Student: The target is protein N-terminal and lysine N-methyltransferase efm7 from Aspergillus fumigatus.

Target sequence: MANEEDFVGFGDTFKDPEGFYPPEKEPTFAEHQMLSGQTVRVRLVGSHPLYGDLLWNAGRTSATYIEEKASSLVEGKDVLEVGAAAGVPSIVSAVKGARTVVMTDYPDPDLVENMRYNASLSAAIIPSSSSLHVAGYKWGDPVEPLTAYLPEGSNSFDLLIMADVVYSYQEHPNLIKVMQKALKKSKDSVALVVFTPYQPWLLPRNQTFFPLAEQNGFQVTKIFEKVMDKVLFENDPGDELLRRTVFGYEIRWAPNQLN

Starting minibinder: SKKEEQKQFNEVMDEATDLFDEALEDLDIKAMSDDEIEDFAKEMRDKALEEVKEQGLNNLSFQQWQDVPNFKREILHFLRRNR

The predicted pose of the binder on its target:
Amino acid sequence: MANEEDFVGFGDTFKDPEGFYPPEKEPTFAEHQMLSGQTVRVRLVGSHPLYGDLLWNAGRTSATYIEEKASSLVEGKDVLEVGAAAGVPSIVSAVKGARTVVMTDYPDPDLVENMRYNASLSAAIIPSSSSLHVAGYKWGDPVEPLTAYLPEGSNSFDLLIMADVVYSYQEHPNLIKVMQKALKKSKDSVALVVFTPYQPWLLPRNQTFFPLAEQNGFQVTKIFEKVMDKVLFENDPGDELLRRTVFGYEIRWAPNQLN
Amino acid sequence: SKKEEQKQFNEVMDEATDLFDEALEDLDIKAMSDDEIEDFAKEMRDKALEEVKEQGLNNLSFQQWQDVPNFKREILHFLRRNR
């Protein structure tokens, strides 16, 4: 809670504006409306670098894309999400008939417990043929603790969901390792990468993920670029437009990796 | 103009990001205490703020004013995750 004196007199001493550091938030709730009309309710906890409400765009857009393409992406399929946060894309995957869904985030007890809570909130709308699991997972680590949730004889995932993770350009090599270790070597397997450049000056650095993936045996296809607010100021399109834009990519094993 | 100041601000933040990346090369993150992590992130933020002041940038968007605390927060998050 900033004191008013800290913001007065910018000419005398440079001080952060009021609200410059948002206070630690109490848990809040959000709802995602599925195309089916079903509602996924989630709890948002803690501070995240992209702030919970602001991450809503990539997670919501990923979830809607998955629902639109459920028959090819998730029905009867094994799904892994990394950096899941509230876990909406994973929950929607389970609701739409994925066989096994493992949703993960950094192995912080608070993050893991929140994901478990959110999974429980939607248990009634998940078909009995679907299983939804929660785990902590540090990017780049061995994936055996995650693949252990899969039915016997299966050791990799059909869909990897990576929503709002490429902002951390220092972690790109570890995200490549996740794809290499967890994504089934099949022409039908997909890593779905969706993000919003909340810090617009970093967009070029965020985008280096995709050439890096191509250098490491993958093929990248851009699938959408969506502006989330329809009301745009005619005279202010620049960085503010980017902050409201969701970029989507599908990443697959390059054909030469599948023989 | 407002647009020019907003562009200048992004250049300041890009330079601050470069300084952070350079400083990371010399850090032993695993050995840092909580206080050292906080002090490092604050120092990086303060260098960005000092440059904002030196450039006379006063007409930033609401979102741009939030970029500076978010920069510090991302540094804290990164260091804690990698300790």

Tutor: All structures and binding effects here are computational predictions, with no experimental measurements behind them.

Student: The first design makes R73→K and F78→L in the binder's helix 3. R73 grazes the target's S47 and H48, and F78 rests against its Q170. What happens?

Tutor: Predicted affinity decreases sharply, and the binder cannot be placed reliably. Either mutation could be responsible. The starting design remains the template, the best so far, on which new mutations are made.

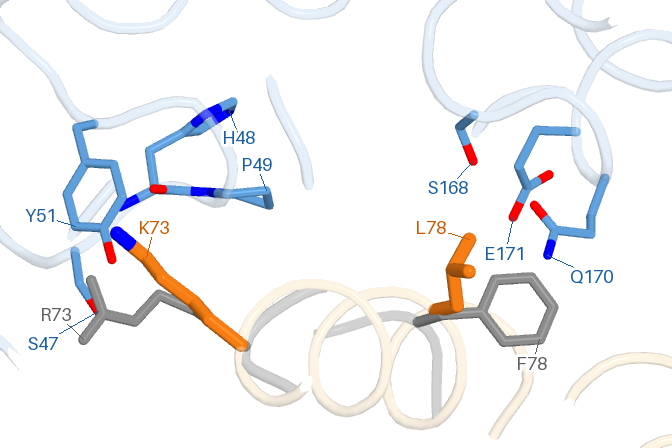
R73→K and F78→L overlaid on the template's pose near target S47, H48 and Q170, with old side chains gray, new ones orange and target residues blue. In every panel, a dashed line is a polar contact in that particular model; only those that persist from model to model count as bonds in the text.

Student: What about L49→Y with P69→I? L49, in helix 2, has no lasting target contact, while P69, in helix 3, lies against target Y21.

Tutor: There is a large decrease in predicted affinity, with no trustworthy pose. Both side chains grow and may fit poorly, but their effects cannot be separated.

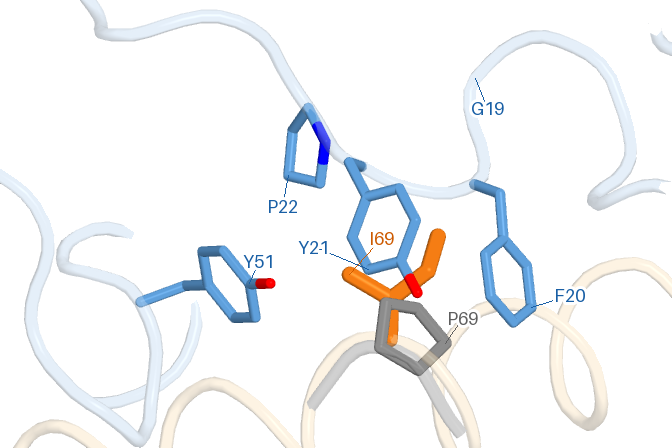
P69→I overlaid on the template's pose near target F20 and Y21.

Student: D67, in helix 3, sits against target W201 and forms a salt bridge with R243. How does D67→S fare?

Tutor: Predicted affinity decreases steeply, and the binding position becomes uncertain. Serine is shorter and uncharged, so losing the salt bridge may contribute.

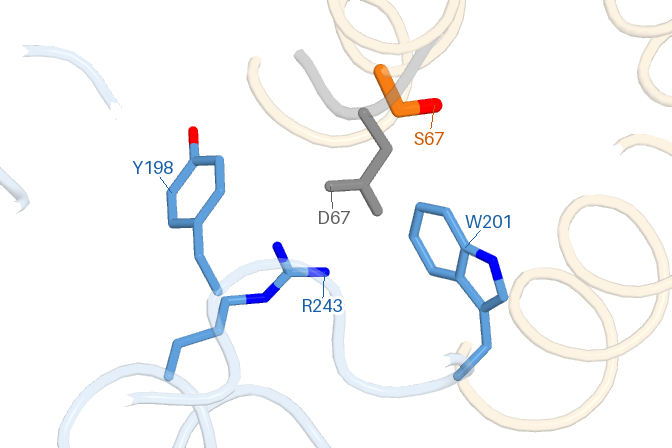
D67→S overlaid on the template's pose near target W201 and R243.

Student: Next are N10→Q and Q63→F. In helix 1, N10 hydrogen-bonds to target D239; in helix 3, Q63 leans on target E240 and R243.

Tutor: Together they decrease predicted affinity greatly, leaving no dependable pose. A longer amide might miss D239, or a nonpolar ring might suit that charged patch badly.

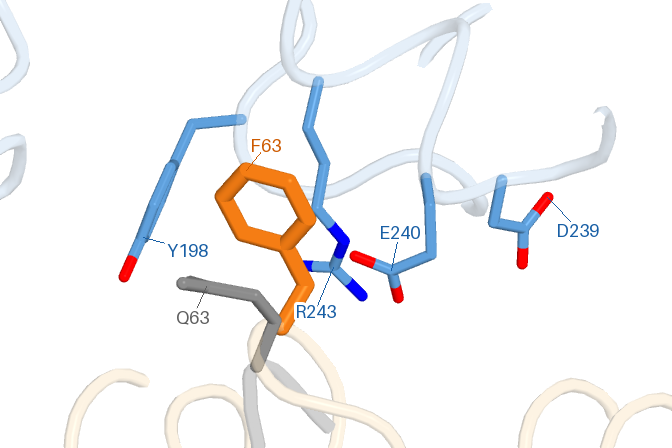
Q63→F overlaid on the template's pose near target E240 and R243.

Student: And D67→E with H77→L? Glutamate keeps the charge that pairs with target R243, and H77, also in helix 3, only brushes target Y167.

Tutor: Predicted affinity decreases heavily, and no clear pose emerges. Glutamate's extra carbon may misplace the charge, though H77→L could also be the cause.

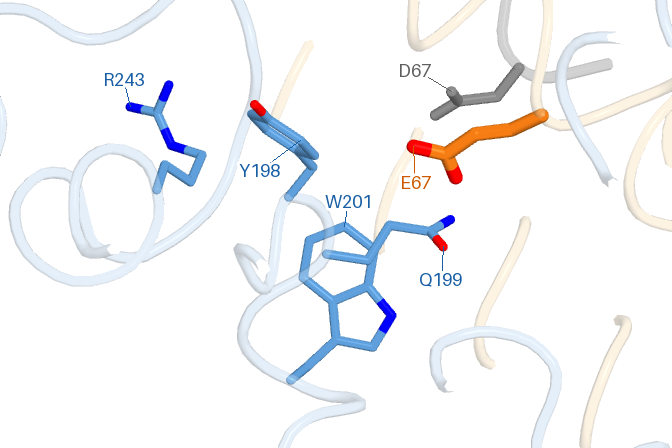
D67→E beside target W201 and R243.

Student: What does F78→M do alone, replacing the ring that rests on target Q170?

Tutor: It brings a large decrease in predicted affinity. M78 makes no stable contact, the binder shifts, and its S61 loses a hydrogen bond to target E240. A flat, rigid ring probably supports this contact better than a flexible chain, which would fit the earlier leucine result too.

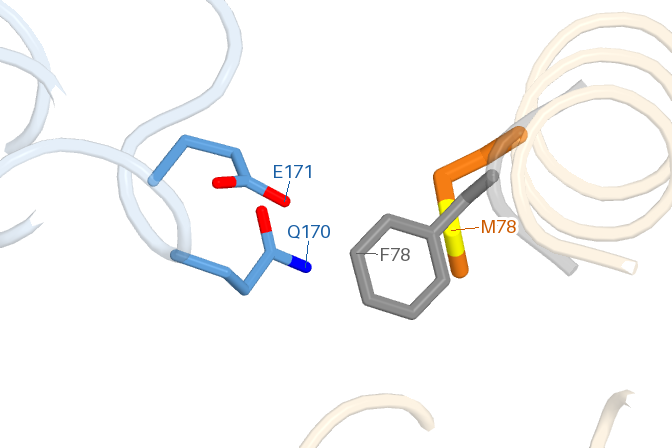
F78→M beside target Q170 and E171.

Student: D67→F puts a ring where aspartate meets target W201 and R243. How does that go?

Tutor: Predicted affinity decreases markedly, without a credible pose. Phenylalanine could in principle stack on tryptophan, but it is bulky and cannot form the salt bridge.

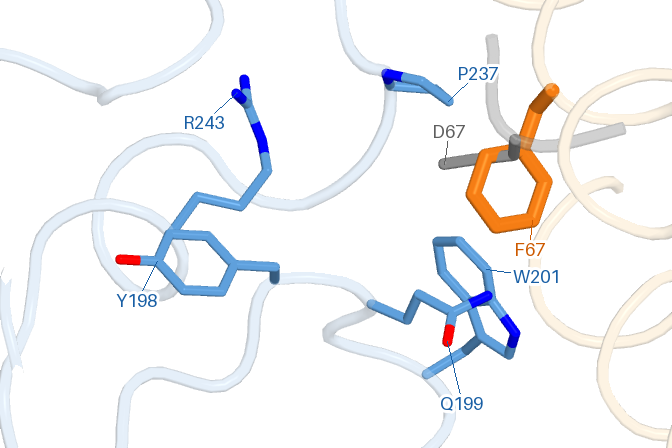
D67→F beside target W201 and R243.

Student: Then K3→R with D67→N? K3, in helix 1, has no regular target contact, and asparagine resembles the aspartate facing target W201 and R243.

Tutor: Again predicted affinity decreases greatly and the pose is unresolved. K3→R cannot be excluded, but the position 67 variants together suggest a need for both aspartate's charge and its short reach. The template is still the starting design.

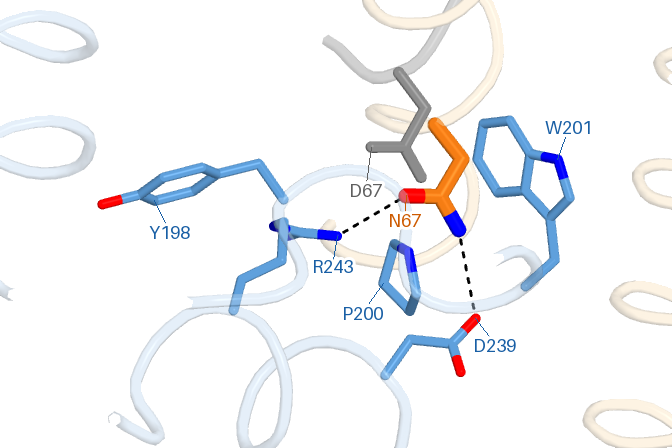
D67→N beside target W201 and R243.

Student: What about N10→Y, replacing the asparagine that hydrogen-bonds to target D239?

Tutor: Predicted affinity increases substantially, and this becomes the template. The binder repositions, with Y10 lying against target P200, W201 and D239 and hydrogen-bonding to R243. The ring likely covers nonpolar surface that a small amide cannot, while the hydroxyl offers a polar partner.

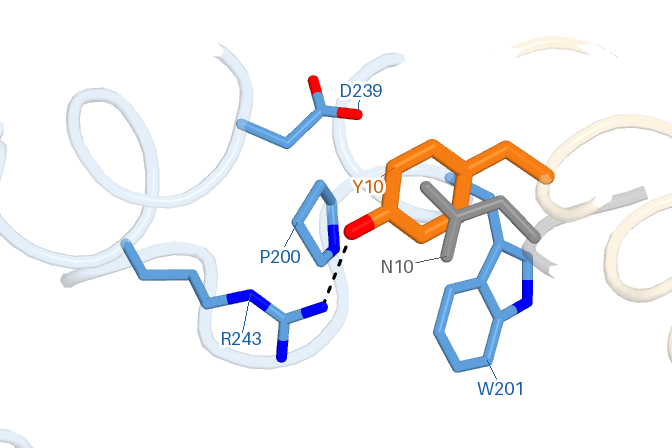
N10→Y among target P200, W201, D239 and R243.

Student: In this template, E74 in helix 3 lightly touches target Y167 and Q199. Does E74→D change things?

Tutor: Predicted affinity is essentially unchanged. The pose moves and D74 hydrogen-bonds to target Q199, but such a bond may merely replace one with water. The template keeps E74.

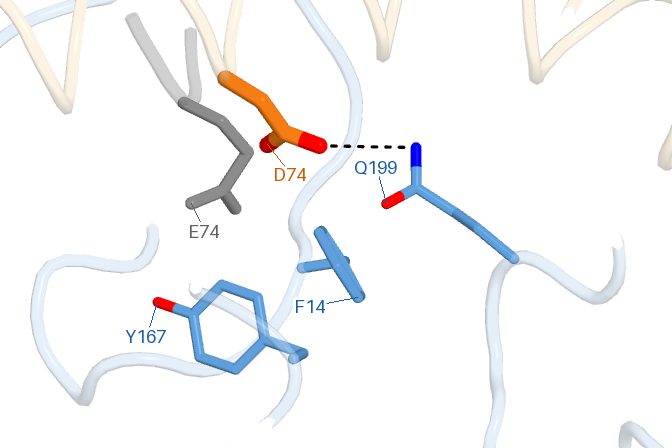
E74→D near target Y167 and Q199.

Student: And F62→L? This helix 3 ring nestles against target F10 and F233.

Tutor: Predicted affinity holds about level, so the mutation is not kept. The binder shifts and L62 has no persistent contact, suggesting that this aromatic packing contributes little overall.

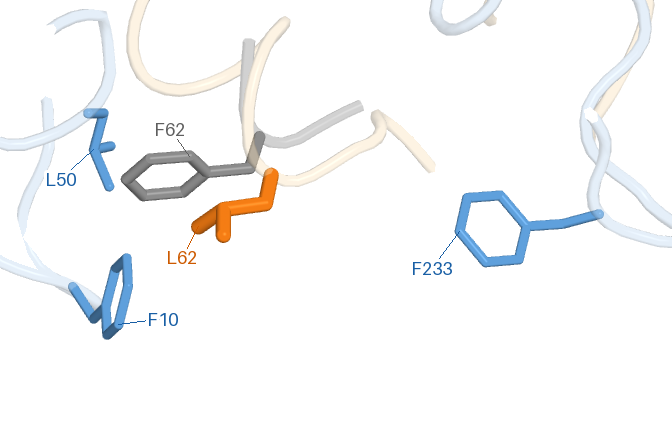
F62→L near target F10 and F233.

Student: N70, in helix 3, both hydrogen-bonds to and rests on target Y51. What comes of N70→R?

Tutor: There is no real change in predicted affinity, and N70 stays. In an altered pose, R70 lies along target L50 and Y51 and hydrogen-bonds to the L50 backbone. Binder P69 also reaches L50, and E74 bonds to Y51. However, R70 brings positive charge near target R243, which may cancel those gains.

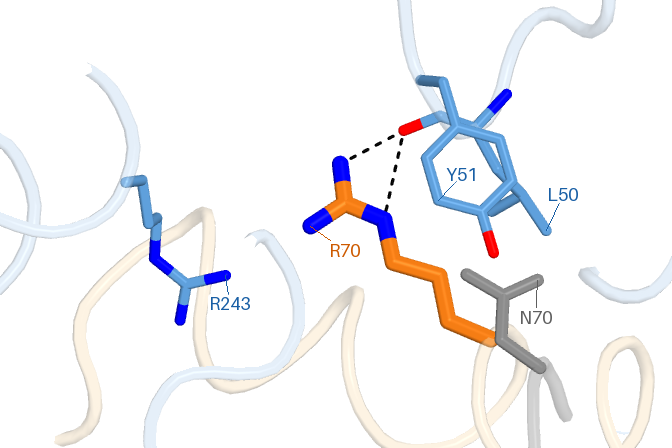
N70→R beside target L50, Y51 and R243.

Student: Next come F20→Y and F62→A. The binder's F20, in helix 1, skims target Y169 and Q170, and F62 contacts target F10 and F233.

Tutor: Predicted affinity increases, and both mutations join N10→Y in the template. Y20 hydrogen-bonds to target Q170, while A62 has no consistent contact. As the pose adjusts, binder D14 settles against W201 and F78 against E171. The new hydroxyl is a plausible contributor, but neither mutation appears alone, so the credit is shared.

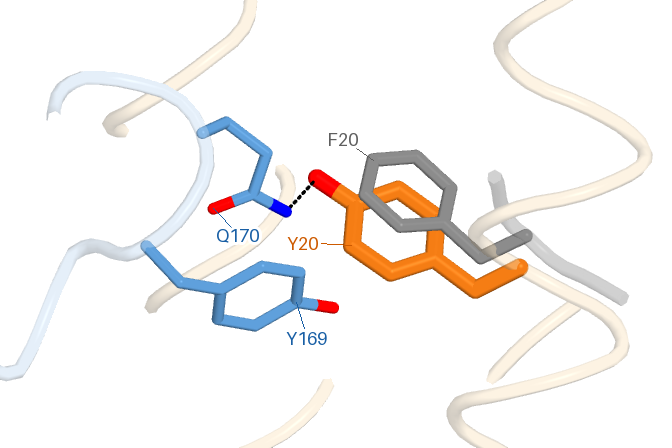
F20→Y beside target Y169 and Q170.

Student: In helix 3, R73 now hydrogen-bonds to the backbone of target S47, and E74 to H48. What about R73→E with E74→N?

Tutor: Predicted affinity stays about the same. The binder moves, E73 has no stable partner, N74 bonds to target Q199, and binder D14 stops packing against W201. The original bonds seem replaceable, which hints that F78→L mattered more in the first design. Neither mutation is kept.

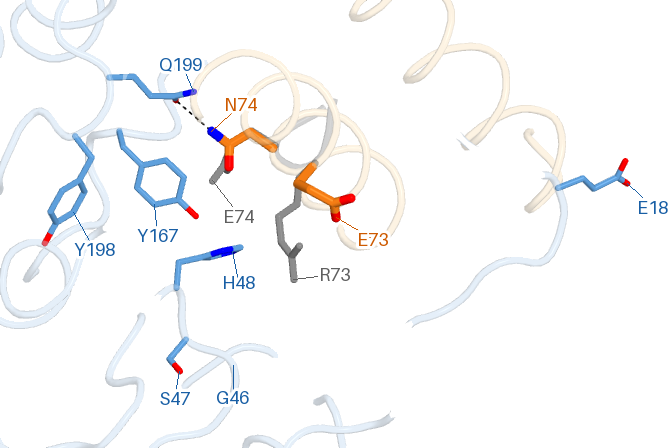
R73→E and E74→N near target S47, H48 and Q199.

Student: How about L76→M, at a helix 3 position without lasting target contact?

Tutor: It leaves predicted affinity much as it was, and L76 stays. M76 does not engage the target either. In the shifted pose, binder Q63 gains contact with Y51, while M13 loses its backbone hydrogen bond to W201 and D14 its packing there. These changes may offset one another.

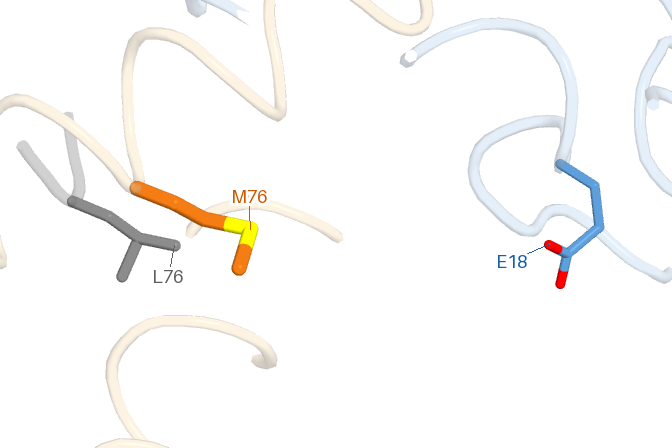
L76→M near target E18.

Student: And Q66→I? This helix 3 glutamine just reaches target L50.

Tutor: Predicted affinity shows little change. I66 packs against L50, a natural nonpolar pairing, and the binder moves so that Q63 meets target Y51 while N70 and R73 meet target F20. But N70 loses its hydrogen bond to Y51, and M13 and D14 lose the same W201 interactions as before. It looks like an even trade, and Q66 stays.

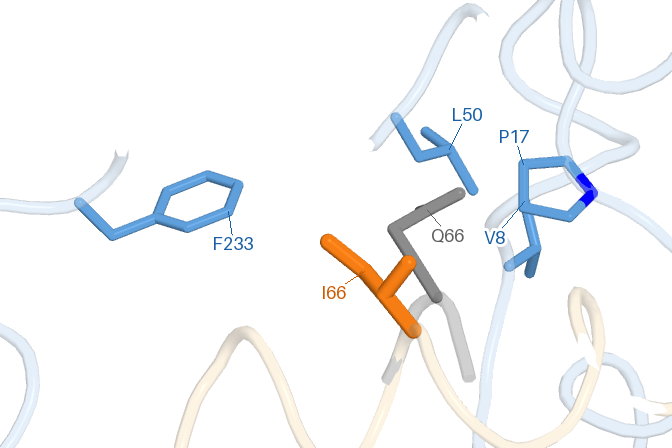
Q66→I near target L50 and F233.

Student: What of T17→L with D18→Y in helix 1? T17 tucks against target Y169, L202 and R205 and hydrogen-bonds to W201. D18 forms a salt bridge with R205.

Tutor: Predicted affinity decreases sharply, and no reliable pose remains. The pair removes a hydroxyl and a negative charge while adding bulk to a probably snug site. Either mutation could account for it.

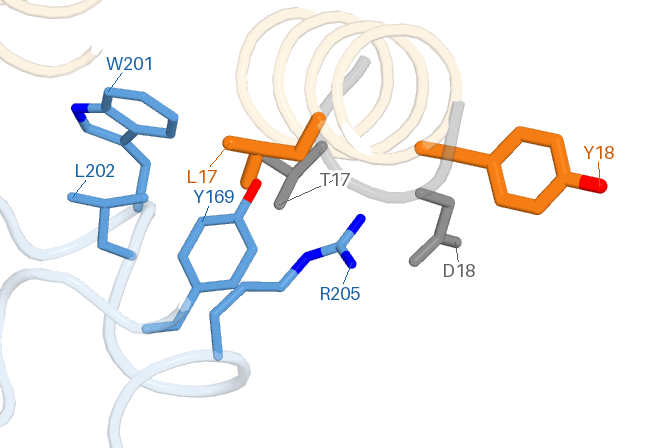
T17→L and D18→Y beside target Y169, W201, L202 and R205.

Student: Which design is best overall?

Tutor: The one carrying N10→Y, F20→Y and F62→A. Its predicted affinity is far above the starting design's, and its interface is modelled with confidence.

Final sequence: SKKEEQKQFYEVMDEATDLYDEALEDLDIKAMSDDEIEDFAKEMRDKALEEVKEQGLNNLSAQQWQDVPNFKREILHFLRRNR

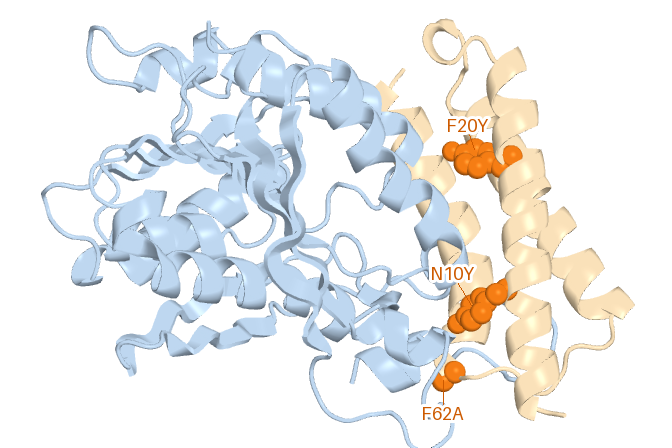
The final complex, with the target pale blue, the binder pale orange and side chains that differ from the start as orange spheres.

Student: So what does this target want from a binder?

Tutor: The predictions favor helices 1 and 3 gathered around target W201 and the arginines R205 and R243. In helix 1, the clearest gain comes from tyrosine at position 10, covering target P200 and W201 and bonding to R243. Binder M13 and the small, polar T17 also meet W201, while the acidic D14, D18 and D21 pair with R205, although these are not tested individually. Tyrosine at 20, reaching target Q170, is favored together with alanine at 62.

In helix 3, the predictions favor a short acid at 67, facing target R243, and phenylalanine at 78, against Q170 and E171. They argue against replacing either, or putting bulky, uncharged residues at 17 and 18 together. Binder positions 62, 66, 70, 73, 74 and 76 look more tolerant, but extra contacts there bring no clear predicted gain.